# Side-chain changes in a nanobody against a phage gp6-like head-tail connector

A surface that mixes hydrophobic side chains, acidic groups and exposed backbone poses a chemical problem: a binder must cover the nonpolar parts while giving hydrogen-bond partners to the polar groups it buries. The site studied here, on a phage gp6-like head-tail connector protein from Pseudomonadota, presented that mixture across several helices and an extended strand.

Target sequence: MSTVALGDAKAHLNVEHSDDDTYIQGLIDAAEDHVAQYLNRDLPWKDDLGQEVSVPASVIAAIKLLIGTLYEVRETTVVGTIVSEVPAFTHLLAPYRVDWGI

Starting nanobody (VHH): QVQLVESGGGLVQAGGSLRLSCAASGFLSNVIHTGWYRQAPGKEREFVAAITGGSGRTYYADSVKGRFTISRDNAKNTVYLQMNSLKPEDTAVYYCAVEQLLDFEYLKLETYWGQGTQVTVSS

Computed backbone of the complex, before any changes:
């Protein structure tokens, strides 16, 4: 089950129709998968007592930004390499990252 | 530079099967998403199926769900689309695309597209 609900992602993307629902859910899954790997944590993660932690708002915002960037790429007609930049993206995630000491 | 080469397309009768391959050459890291898309003459390119770069979750357009299966072989840098129970409306040029995160700090993302492989399903 995704941390970001389909309806919330659609609101972020300003998408009111349902034609892309399956695709948007896939982008949610891809974005959450990548953010979880960056944090080196499950989404949601558990505290020291084994209790599920509410995912911080900044992490939710980062997931939504990644979803938006992925969705924007789909709408372009450019064949080949497309580059999109979002400054300071990792500032949303860094406080919650678990470093394995590598 | 990353290059994608699709193969496995062709002519097949309705009800038949085809397996498409998307082989990647060049360096790939931080792949977020690999997907298949298709475009029939006079229509917009549409999503078919995708697999996430991390956990390998798969998702499908409703029109192909239950008939198509996407899979990945990381050792060969290849993504496959197994297409079963093919219908004439599946006729299109099929493209693969890889979305790669080059710079996480600035969310710098690159998308690579293959040149496409033709699938024709006769009635």
């Amino acid at each position: 089950m995704s941390t970001v609900a389909l309806g919330d992602a659609k609101a972020h993307l300003n998408v009111e129709h349902s034609d892309d629902d399956t695709y948007i859910q896939g982008l949610i899954d891809a974005a959450e998968d990548h953010v979880a790997q960056y944090l080196n944590r499950d989404l949601p993660w558990k505290d020291d007592l084994g209790q599920e932690v509410s995912v911080p708002a900044s992490v939710i915002a980062a997931i939504k930004l990644l979803i938006g960037t992925l969705y924007e790429v789909r709408e372009t007609t450019v064949v080949g390499t497309i580059v999109s930049e979002v400054p300071a993206f990792t500032h949303l995630l860094a406080p919650y990252r678990v470093d394995w000491g590598i | 530079q990353v290059q994608l080469v699709e193969s496995g397309g062709g002519l097949v009768q309705a009800g038949g099967s085809l397996r498409l391959s998307c082989a990647a050459s060049g360096f790939l890291s931080n792949v977020i998403h690999t997907g298949w898309y298709r475009q029939a003459p006079g229509k917009e390119r549409e999503f078919v199926a995708a697999i996430t770069g991390g956990s390998g979750r798969t998702y499908y357009a409703d029109s192909v769900k239950g008939r198509f299966t996407i899979s990945r072989d990381n050792a060969k840098n290849t993504v496959y689309l197994q297409m079963n129970s093919l219908k004439p409306e599946d006729t299109a040029v099929y493209y693969c695309a890889v979305e790669q995160l080059l710079d996480f700090e600035y969310l710098k993302l690159e998308t690579y597209w293959g040149q496409g492989t033709q699938v024709t399903v006769s009635s």

All structures and effects came from calculation, and none from experiment. Residues were numbered sequentially along each chain, without an antibody numbering scheme.

In the starting model, the binder's CDR1 and CDR2 loops faced the target helix bearing Asp29, Ala30 and His34, while CDR3 ran along the target strand around Ser84. Each mutant was made from and compared with the best design so far, called the reference. All changes were in the binder.

## 1. Glu105Asp + Tyr106Thr

In CDR3, Glu105 and Tyr106 formed backbone hydrogen bonds with target Phe89 and Val86, respectively, and lay against target Thr90 and Pro87. With both side chains shortened, predicted binding was essentially unchanged, and the starting design remained the reference. The mutant could not be placed reliably, so the fate of those bonds was unknown.

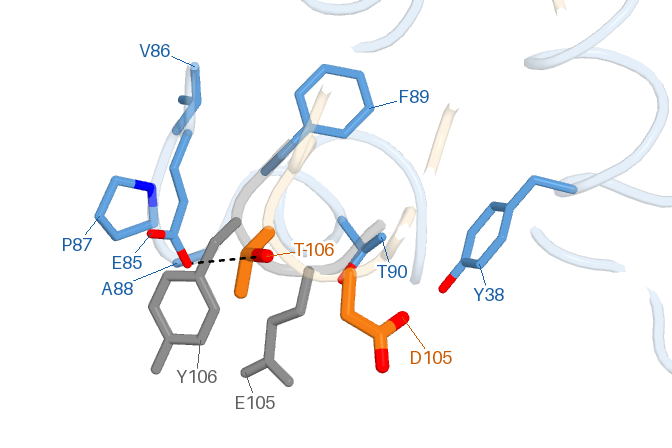
Glu105Asp + Tyr106Thr near target Val86, Pro87, Phe89 and Thr90, with old side chains gray, new ones orange and target residues blue. Here and below, any dashes link polar atoms that lie close in one sampled model; the text goes by what most predictions agree on, which may be fewer bonds.

## 2. Leu107Asn

Leu107 in CDR3 sat against the hydrophobic target residues Leu66, Val86 and Phe89. The mutant came out ahead in the prediction and became the reference. Asn107 gave up target Leu66 but hydrogen-bonded to both the side chain and backbone of target Thr90, and took over the backbone bond to target Val86 from binder Tyr106. Its amide probably helped by satisfying polar groups that leucine could not.

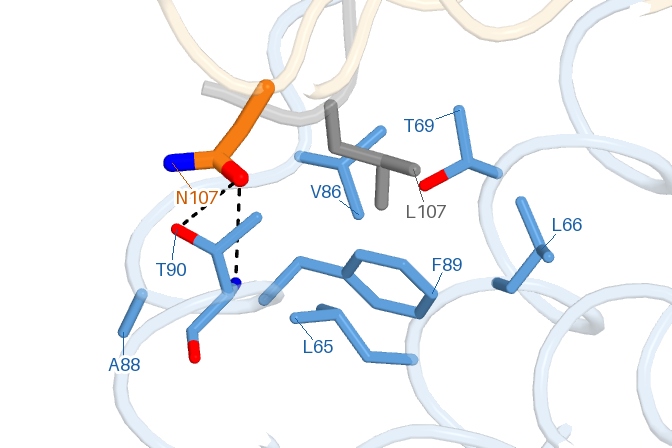
Leu107Asn among target Leu66, Val86, Phe89 and Thr90.

## 3. Ile32Arg + Asp103Arg

Ile32 in CDR1 touched target His34, Leu66 and Leu70, whereas Asp103 in CDR3 had no lasting contact. The calculation strongly disfavored the pair, which was discarded. No dependable pose emerged. Forcing a long, charged side chain into the largely nonpolar surroundings of position 32 was the likelier cause, although the changes were not separated.

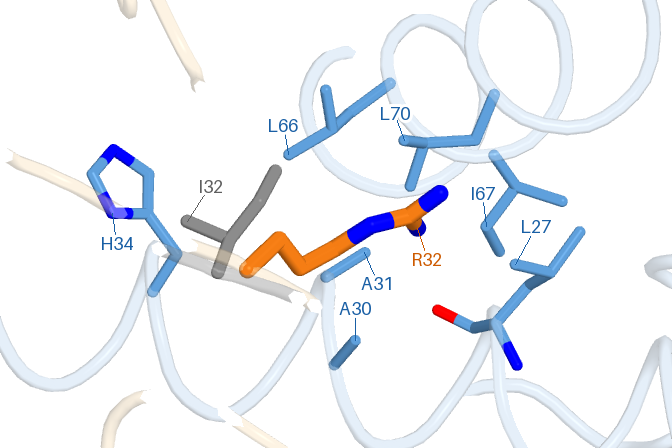
Ile32Arg laid onto the reference pose, near target His34, Leu66 and Leu70.

## 4. Gly54Gln + Asp103Ser

Gly54 in CDR2 only grazed target Asp33 and Gln37, and binder Asp103 had no steady partner. This mutant scored about level with the reference and was not kept. Gln54 reached target Gln37, but hydrogen bonds from binder Ser55 to target Asp33 and from binder Tyr59 to target Asp29 disappeared. Gains and losses may have cancelled.

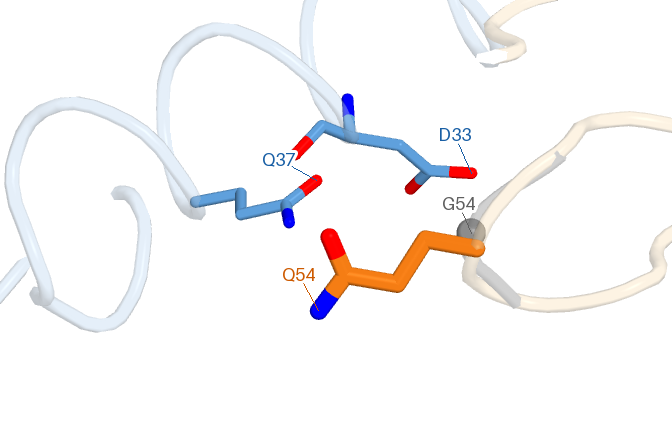
Gly54Gln beside target Asp33 and Gln37.

## 5. Asn30Ile

Asn30 in CDR1 made only glancing contact with target His34. Predicted binding was sharply reduced, so asparagine stayed. The mutant had no reliable placement, and so light a contact did not explain the loss. The β-branched isoleucine may have disturbed the shape of the loop.

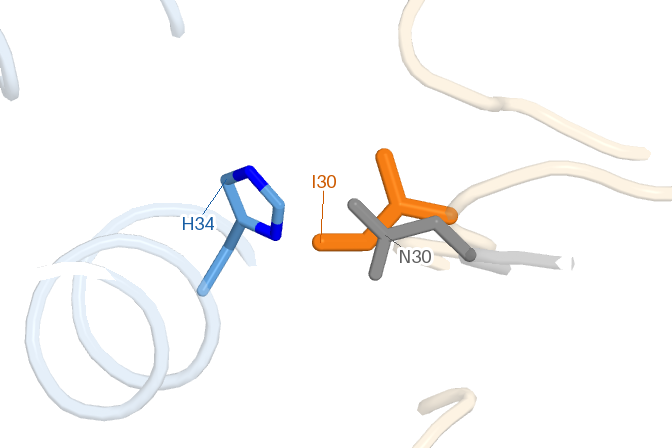
Asn30Ile superimposed on the reference pose, beside target His34.

## 6. Ile32Asp + Ser55Asn

Ile32 rested on target His34, Leu66 and Leu70, while Ser55 in CDR2 hydrogen-bonded to target Asp33. The mutant fell far behind in the prediction and was dropped. Its pose was uncertain. As with arginine, burying a charge at position 32 was a plausible cost, though the change at 55 could have contributed.

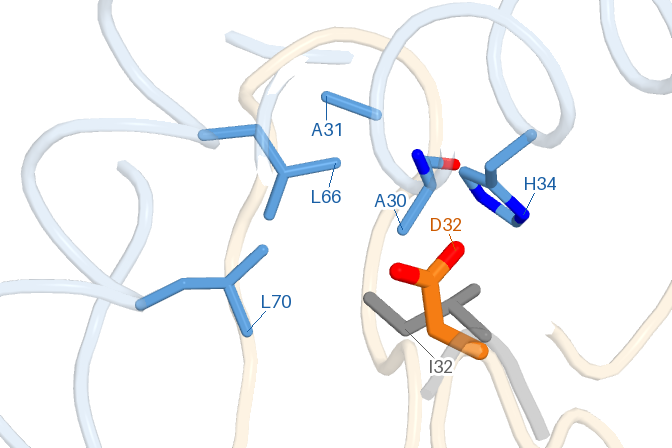
Ile32Asp laid onto the reference pose, among target Ala30, His34, Leu66 and Leu70.

## 7. Leu109Phe + Tyr112Lys

In CDR3, Leu109 contacted target Thr69 and Leu70 and paired its backbone with target Ser84, while Tyr112 lay on target Thr81. The mutant scored below the reference and was set aside. No trustworthy pose was available to show why. Phenylalanine may have been too bulky, or lysine a poor substitute for the aromatic ring.

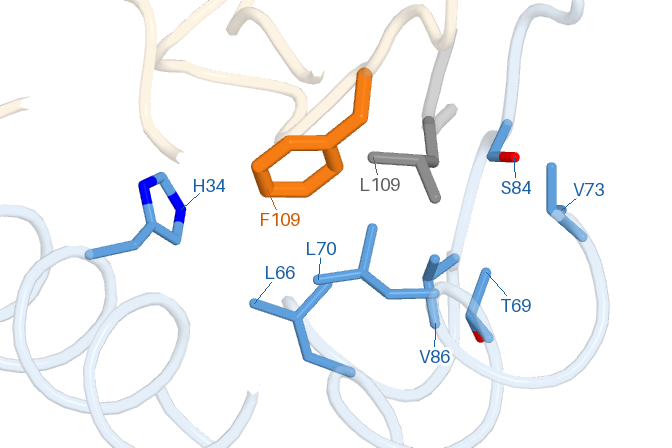
Leu109Phe near target Leu66, Thr69, Leu70 and Ser84.

## 8. Thr52Leu + Tyr106Phe + Lys108Arg

Thr52 in CDR2 touched target Ala30. In CDR3, Tyr106 brushed target Glu85, and Lys108 lay against target Val83 and Glu85. The modelled interface improved, and all three changes were carried forward. Leu52 covered target Asp29 as well as Ala30, whereas Phe106 had no steady contact and Arg108 only skimmed the strand. Broader packing by leucine was one possible reason, but no change was tested alone.

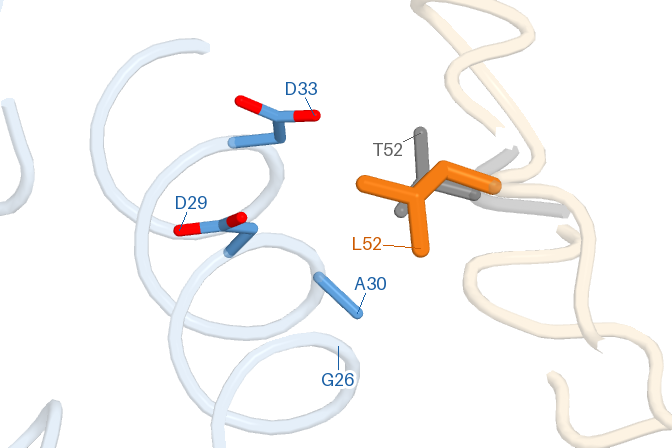
Thr52Leu against target Gly26, Asp29, Ala30 and Asp33.

## 9. Ile32Leu + Leu101Tyr

Ile32 contacted target His34, Leu66 and Leu70, and Leu101 in CDR3 contacted target His34 and Phe89. The combination was disfavored by the calculation, and the reference stood. Tyr101 kept the same partners, but Leu32 retained only target His34. Losing contact with both target leucines may have accounted for the decline.

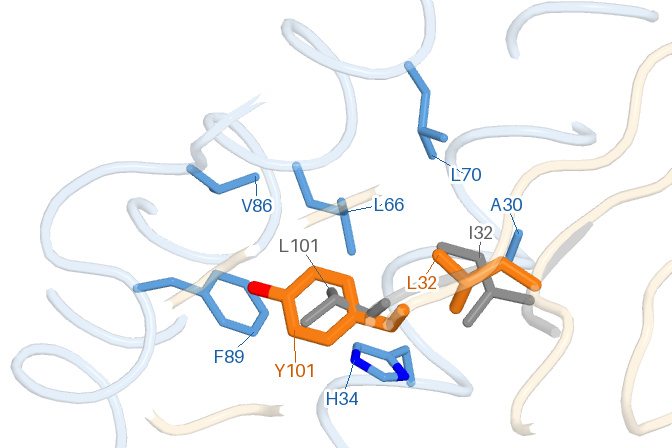
Ile32Leu + Leu101Tyr around target His34, Leu66, Leu70 and Phe89.

## 10. Leu109Ile + Glu110Tyr

Leu109 lay against target Thr69 and Leu70, and its CDR3 neighbor Glu110 against target Val83. Predicted binding was reduced, and the pair was not adopted. Ile109 kept the backbone bond to target Ser84 and added target Leu66 and Val86, while Tyr110 stayed on target Val83. Binder Ile32 lost target Leu66, perhaps through competition for space, but the contacts gave no clear explanation.

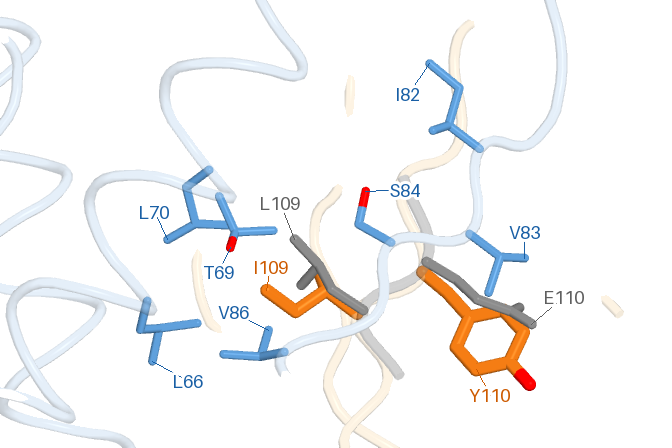
Leu109Ile + Glu110Tyr with target Leu66, Leu70, Val83 and Val86.

## 11. Leu101Tyr + Leu109Ile

Leu101 touched target His34 and Phe89, and Leu109 touched target Thr69 and Leu70. The modelled interface deteriorated, so both leucines remained. Tyr101 lost target Phe89, Ile109 lost target Thr69, and binder Ile32 again parted from target Leu66. Both mutants containing Ile109 had thus declined, suggesting that β-branching suited this position poorly, although neither isolated it.

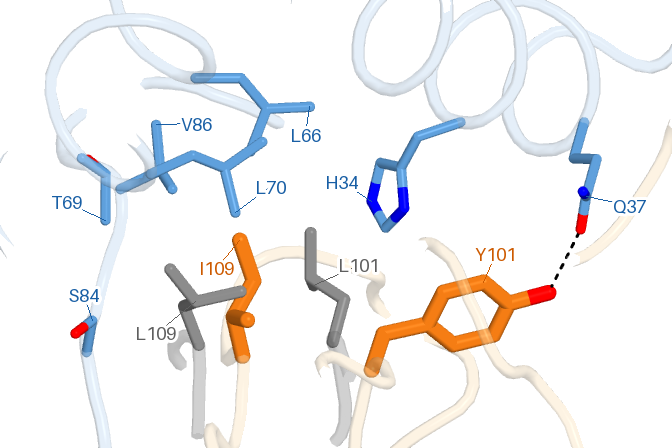
Leu101Tyr + Leu109Ile near target His34, Thr69, Leu70 and Ser84.

## 12. Arg57Asn + Thr111Met

Arg57 in CDR2 lay on target Asp29 and formed a salt bridge with target Asp33. Thr111 in CDR3 touched target Val73 and paired its backbone with target Ile82. The mutant scored far below the reference and was rejected. Its placement was unreliable. Removing a positive charge beside two aspartates, or a strand-favoring threonine from the paired backbone, could each have been costly.

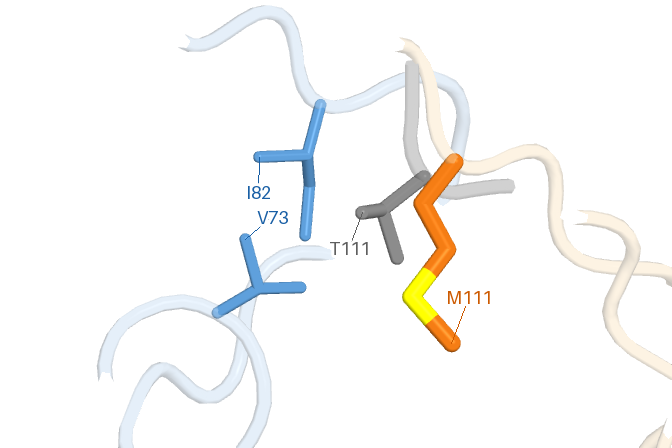
Thr111Met beside target Val73 and Ile82.

## 13. Ile32Leu + Glu110Tyr

Ile32 met target His34, Leu66 and Leu70, and Glu110 met target Val83. The calculation favored this mutant, which became the reference. Leu32 held target His34 and Leu66, Tyr110 stayed on target Val83, and binder Asn107 gained packing against target Thr90. An aromatic ring may have suited the valine better than a carboxylate did. Each change had earlier appeared in a disfavored pair, so the accompanying change evidently mattered.

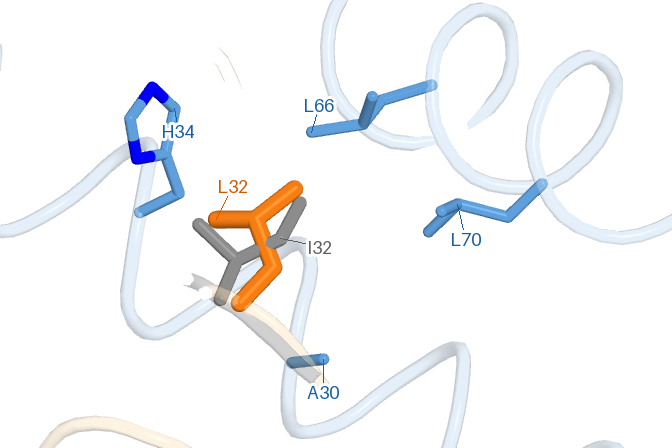
Ile32Leu among target Ala30, His34, Leu66 and Leu70.

## 14. Leu52Thr + Asn107Leu + Arg108Lys

These changes restored three starting residues. Leu52 had covered target Asp29 and Ala30, Asn107 had hydrogen-bonded to target Val86 and Thr90, and Arg108 had touched target Val83. Predicted binding dropped steeply, and the reference was retained.

Thr52 and Lys108 kept the same partners. Leu107 returned to hydrophobic packing without the hydrogen bonds, and backbone bonds from binder Thr111 and Trp113 to target Ile82 and Gly80 also vanished. Together with mutant 2, this pointed to position 107 as the probable main cause.

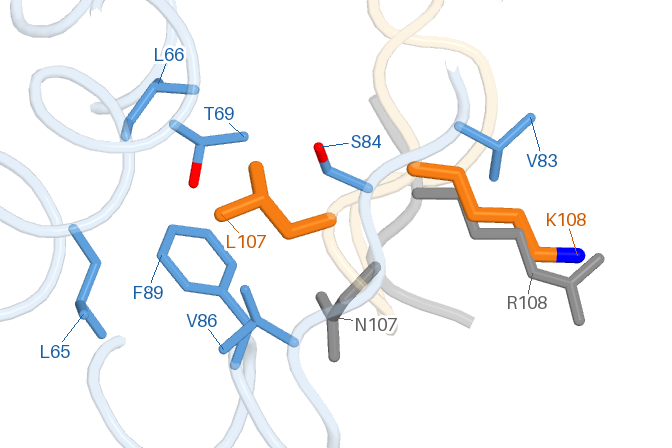
Asn107Leu + Arg108Lys near target Leu66, Val83, Val86 and Phe89.

## 15. Leu101Tyr + Asp103Glu

Leu101 contacted target His34 and Phe89, while Asp103 still lacked a stable partner. The mutant scored above the reference and replaced it. Tyr101 touched only target His34, and Glu103 made no lasting contact. Binder Phe106, however, now lay against target His34 and Gln37, with a backbone hydrogen bond to that histidine. The benefit may therefore have come from a rearrangement of CDR3, which could not be assigned to either change.

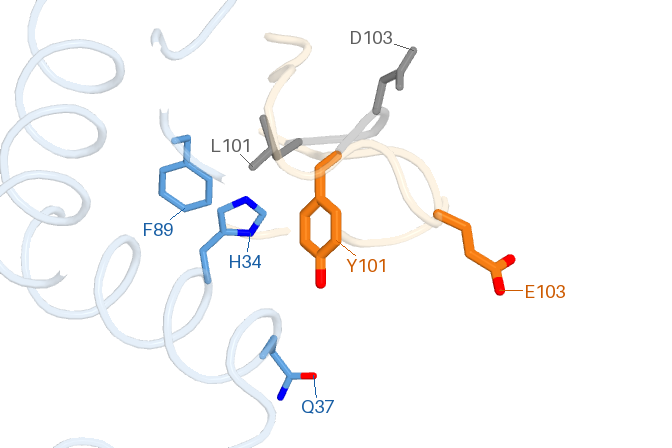
Leu101Tyr + Asp103Glu with target His34, Gln37 and Phe89.

## 16. Asn107Thr

Asn107 hydrogen-bonded to the side chain and backbone of target Thr90 and paired with the backbone of target Val86. Threonine was heavily disfavored by the calculation and was not kept. Although no credible pose was obtained, the result suggested that polarity alone was insufficient. The shorter, branched threonine probably could not reproduce the reach and bonding pattern of the amide.

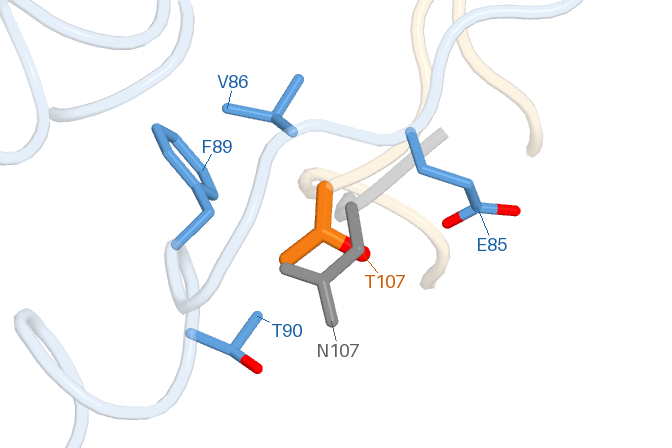
Asn107Thr overlaid on the reference pose, near target Val86, Phe89 and Thr90.

## 17. Leu32Arg + Tyr101Ser + Phe106Met

All three original residues touched target His34. Leu32 also met target Ala30, and Phe106 extended to target Gln37, Tyr38 and Phe89. The mutant came out far behind in the prediction and was discarded. It could not be positioned with confidence. Removing two rings and introducing a charge at position 32 plausibly dismantled the packing around the histidine.

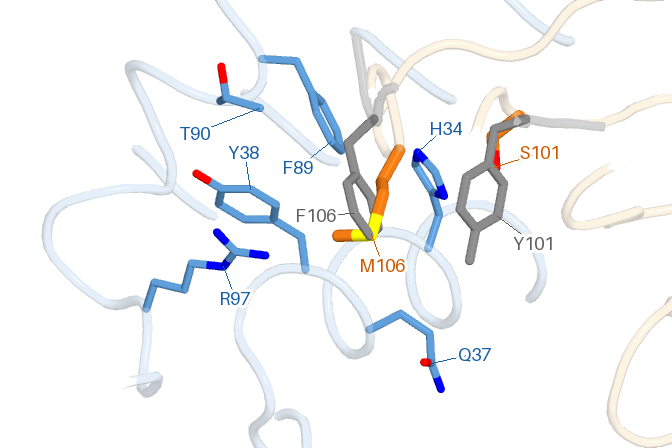
Tyr101Ser + Phe106Met laid onto the reference pose, near target His34, Gln37, Tyr38 and Phe89.

## 18. Tyr59Phe + Phe106Ile + Tyr110Phe

Tyr59 in CDR2 lay along target Thr22, Gln25 and Gly26 and hydrogen-bonded to target Asp29. Phe106 contacted target His34, Gln37, Tyr38 and Phe89, and Tyr110 touched target Val83. Predicted binding was greatly reduced, leaving the reference in place. With the pose uncertain, loss of the hydroxyl at 59 or the ring at 106 seemed the likeliest cause, though an effect at 110 was not excluded.

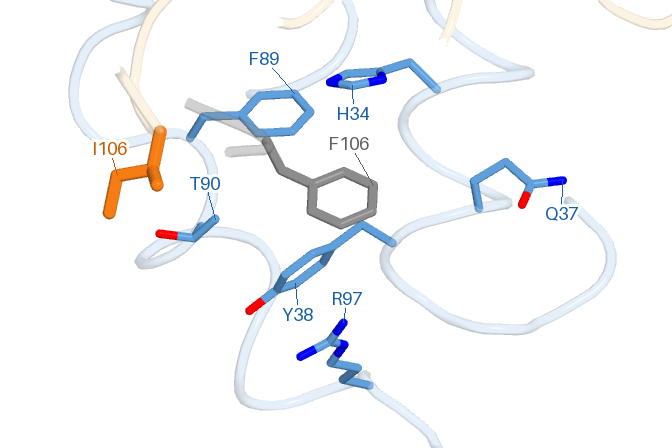
Phe106Ile superimposed on the reference pose, among target His34, Gln37, Tyr38 and Phe89.

## The resulting design and the preferences of the site

Mutant 15 was the best design overall and scored far above the starting nanobody, with a confidently predicted interface. It carried Ile32Leu + Thr52Leu + Leu101Tyr + Asp103Glu + Tyr106Phe + Leu107Asn + Lys108Arg + Glu110Tyr.

Final sequence: QVQLVESGGGLVQAGGSLRLSCAASGFLSNVLHTGWYRQAPGKEREFVAAILGGSGRTYYADSVKGRFTISRDNAKNTVYLQMNSLKPEDTAVYYCAVEQYLEFEFNRLYTYWGQGTQVTVSS

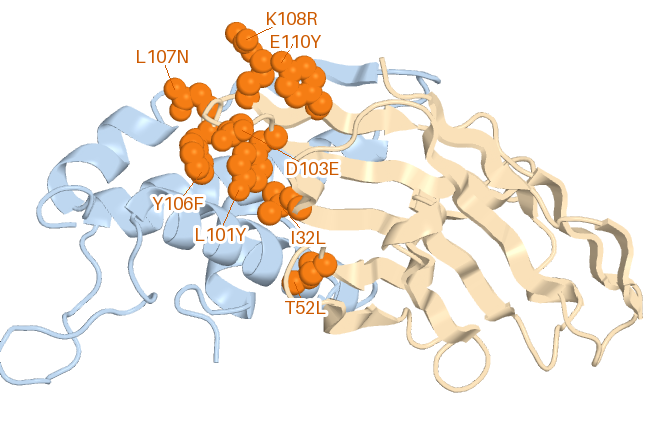
The whole final complex, with the target pale blue, the binder pale orange and side chains that differ from the start as orange spheres.

The predictions favored a CDR3 that followed the target strand, with binder positions 107, 109, 111 and 113 bonded backbone to backbone with target Val86, Ser84, Ile82 and Gly80. The best-supported side-chain preference was asparagine at 107, which engaged target Thr90 and outperformed both leucine and threonine in single changes.

Preferences drawn from combined changes were less certain. The calculation favored leucine at 109 against target Leu66 and Leu70, an aliphatic residue at 32 and, in the final context, aromatic rings at 101 and 106 around target His34. The favored design also placed Tyr110 on target Val83 and Arg108 in a salt bridge with target Glu85. Its CDR2 met target Asp29 with packing from Leu52, a positive charge from Arg57 and a hydrogen bond from Tyr59.

The predictions argued against isoleucine at 30 and against combinations that put a charge at 32, replaced Leu109, removed the ring at 106, or gave up Arg57 and Thr111 together. Overall, they favored nonpolar packing against the helices combined with well-placed hydrogen bonds along and just beyond the strand.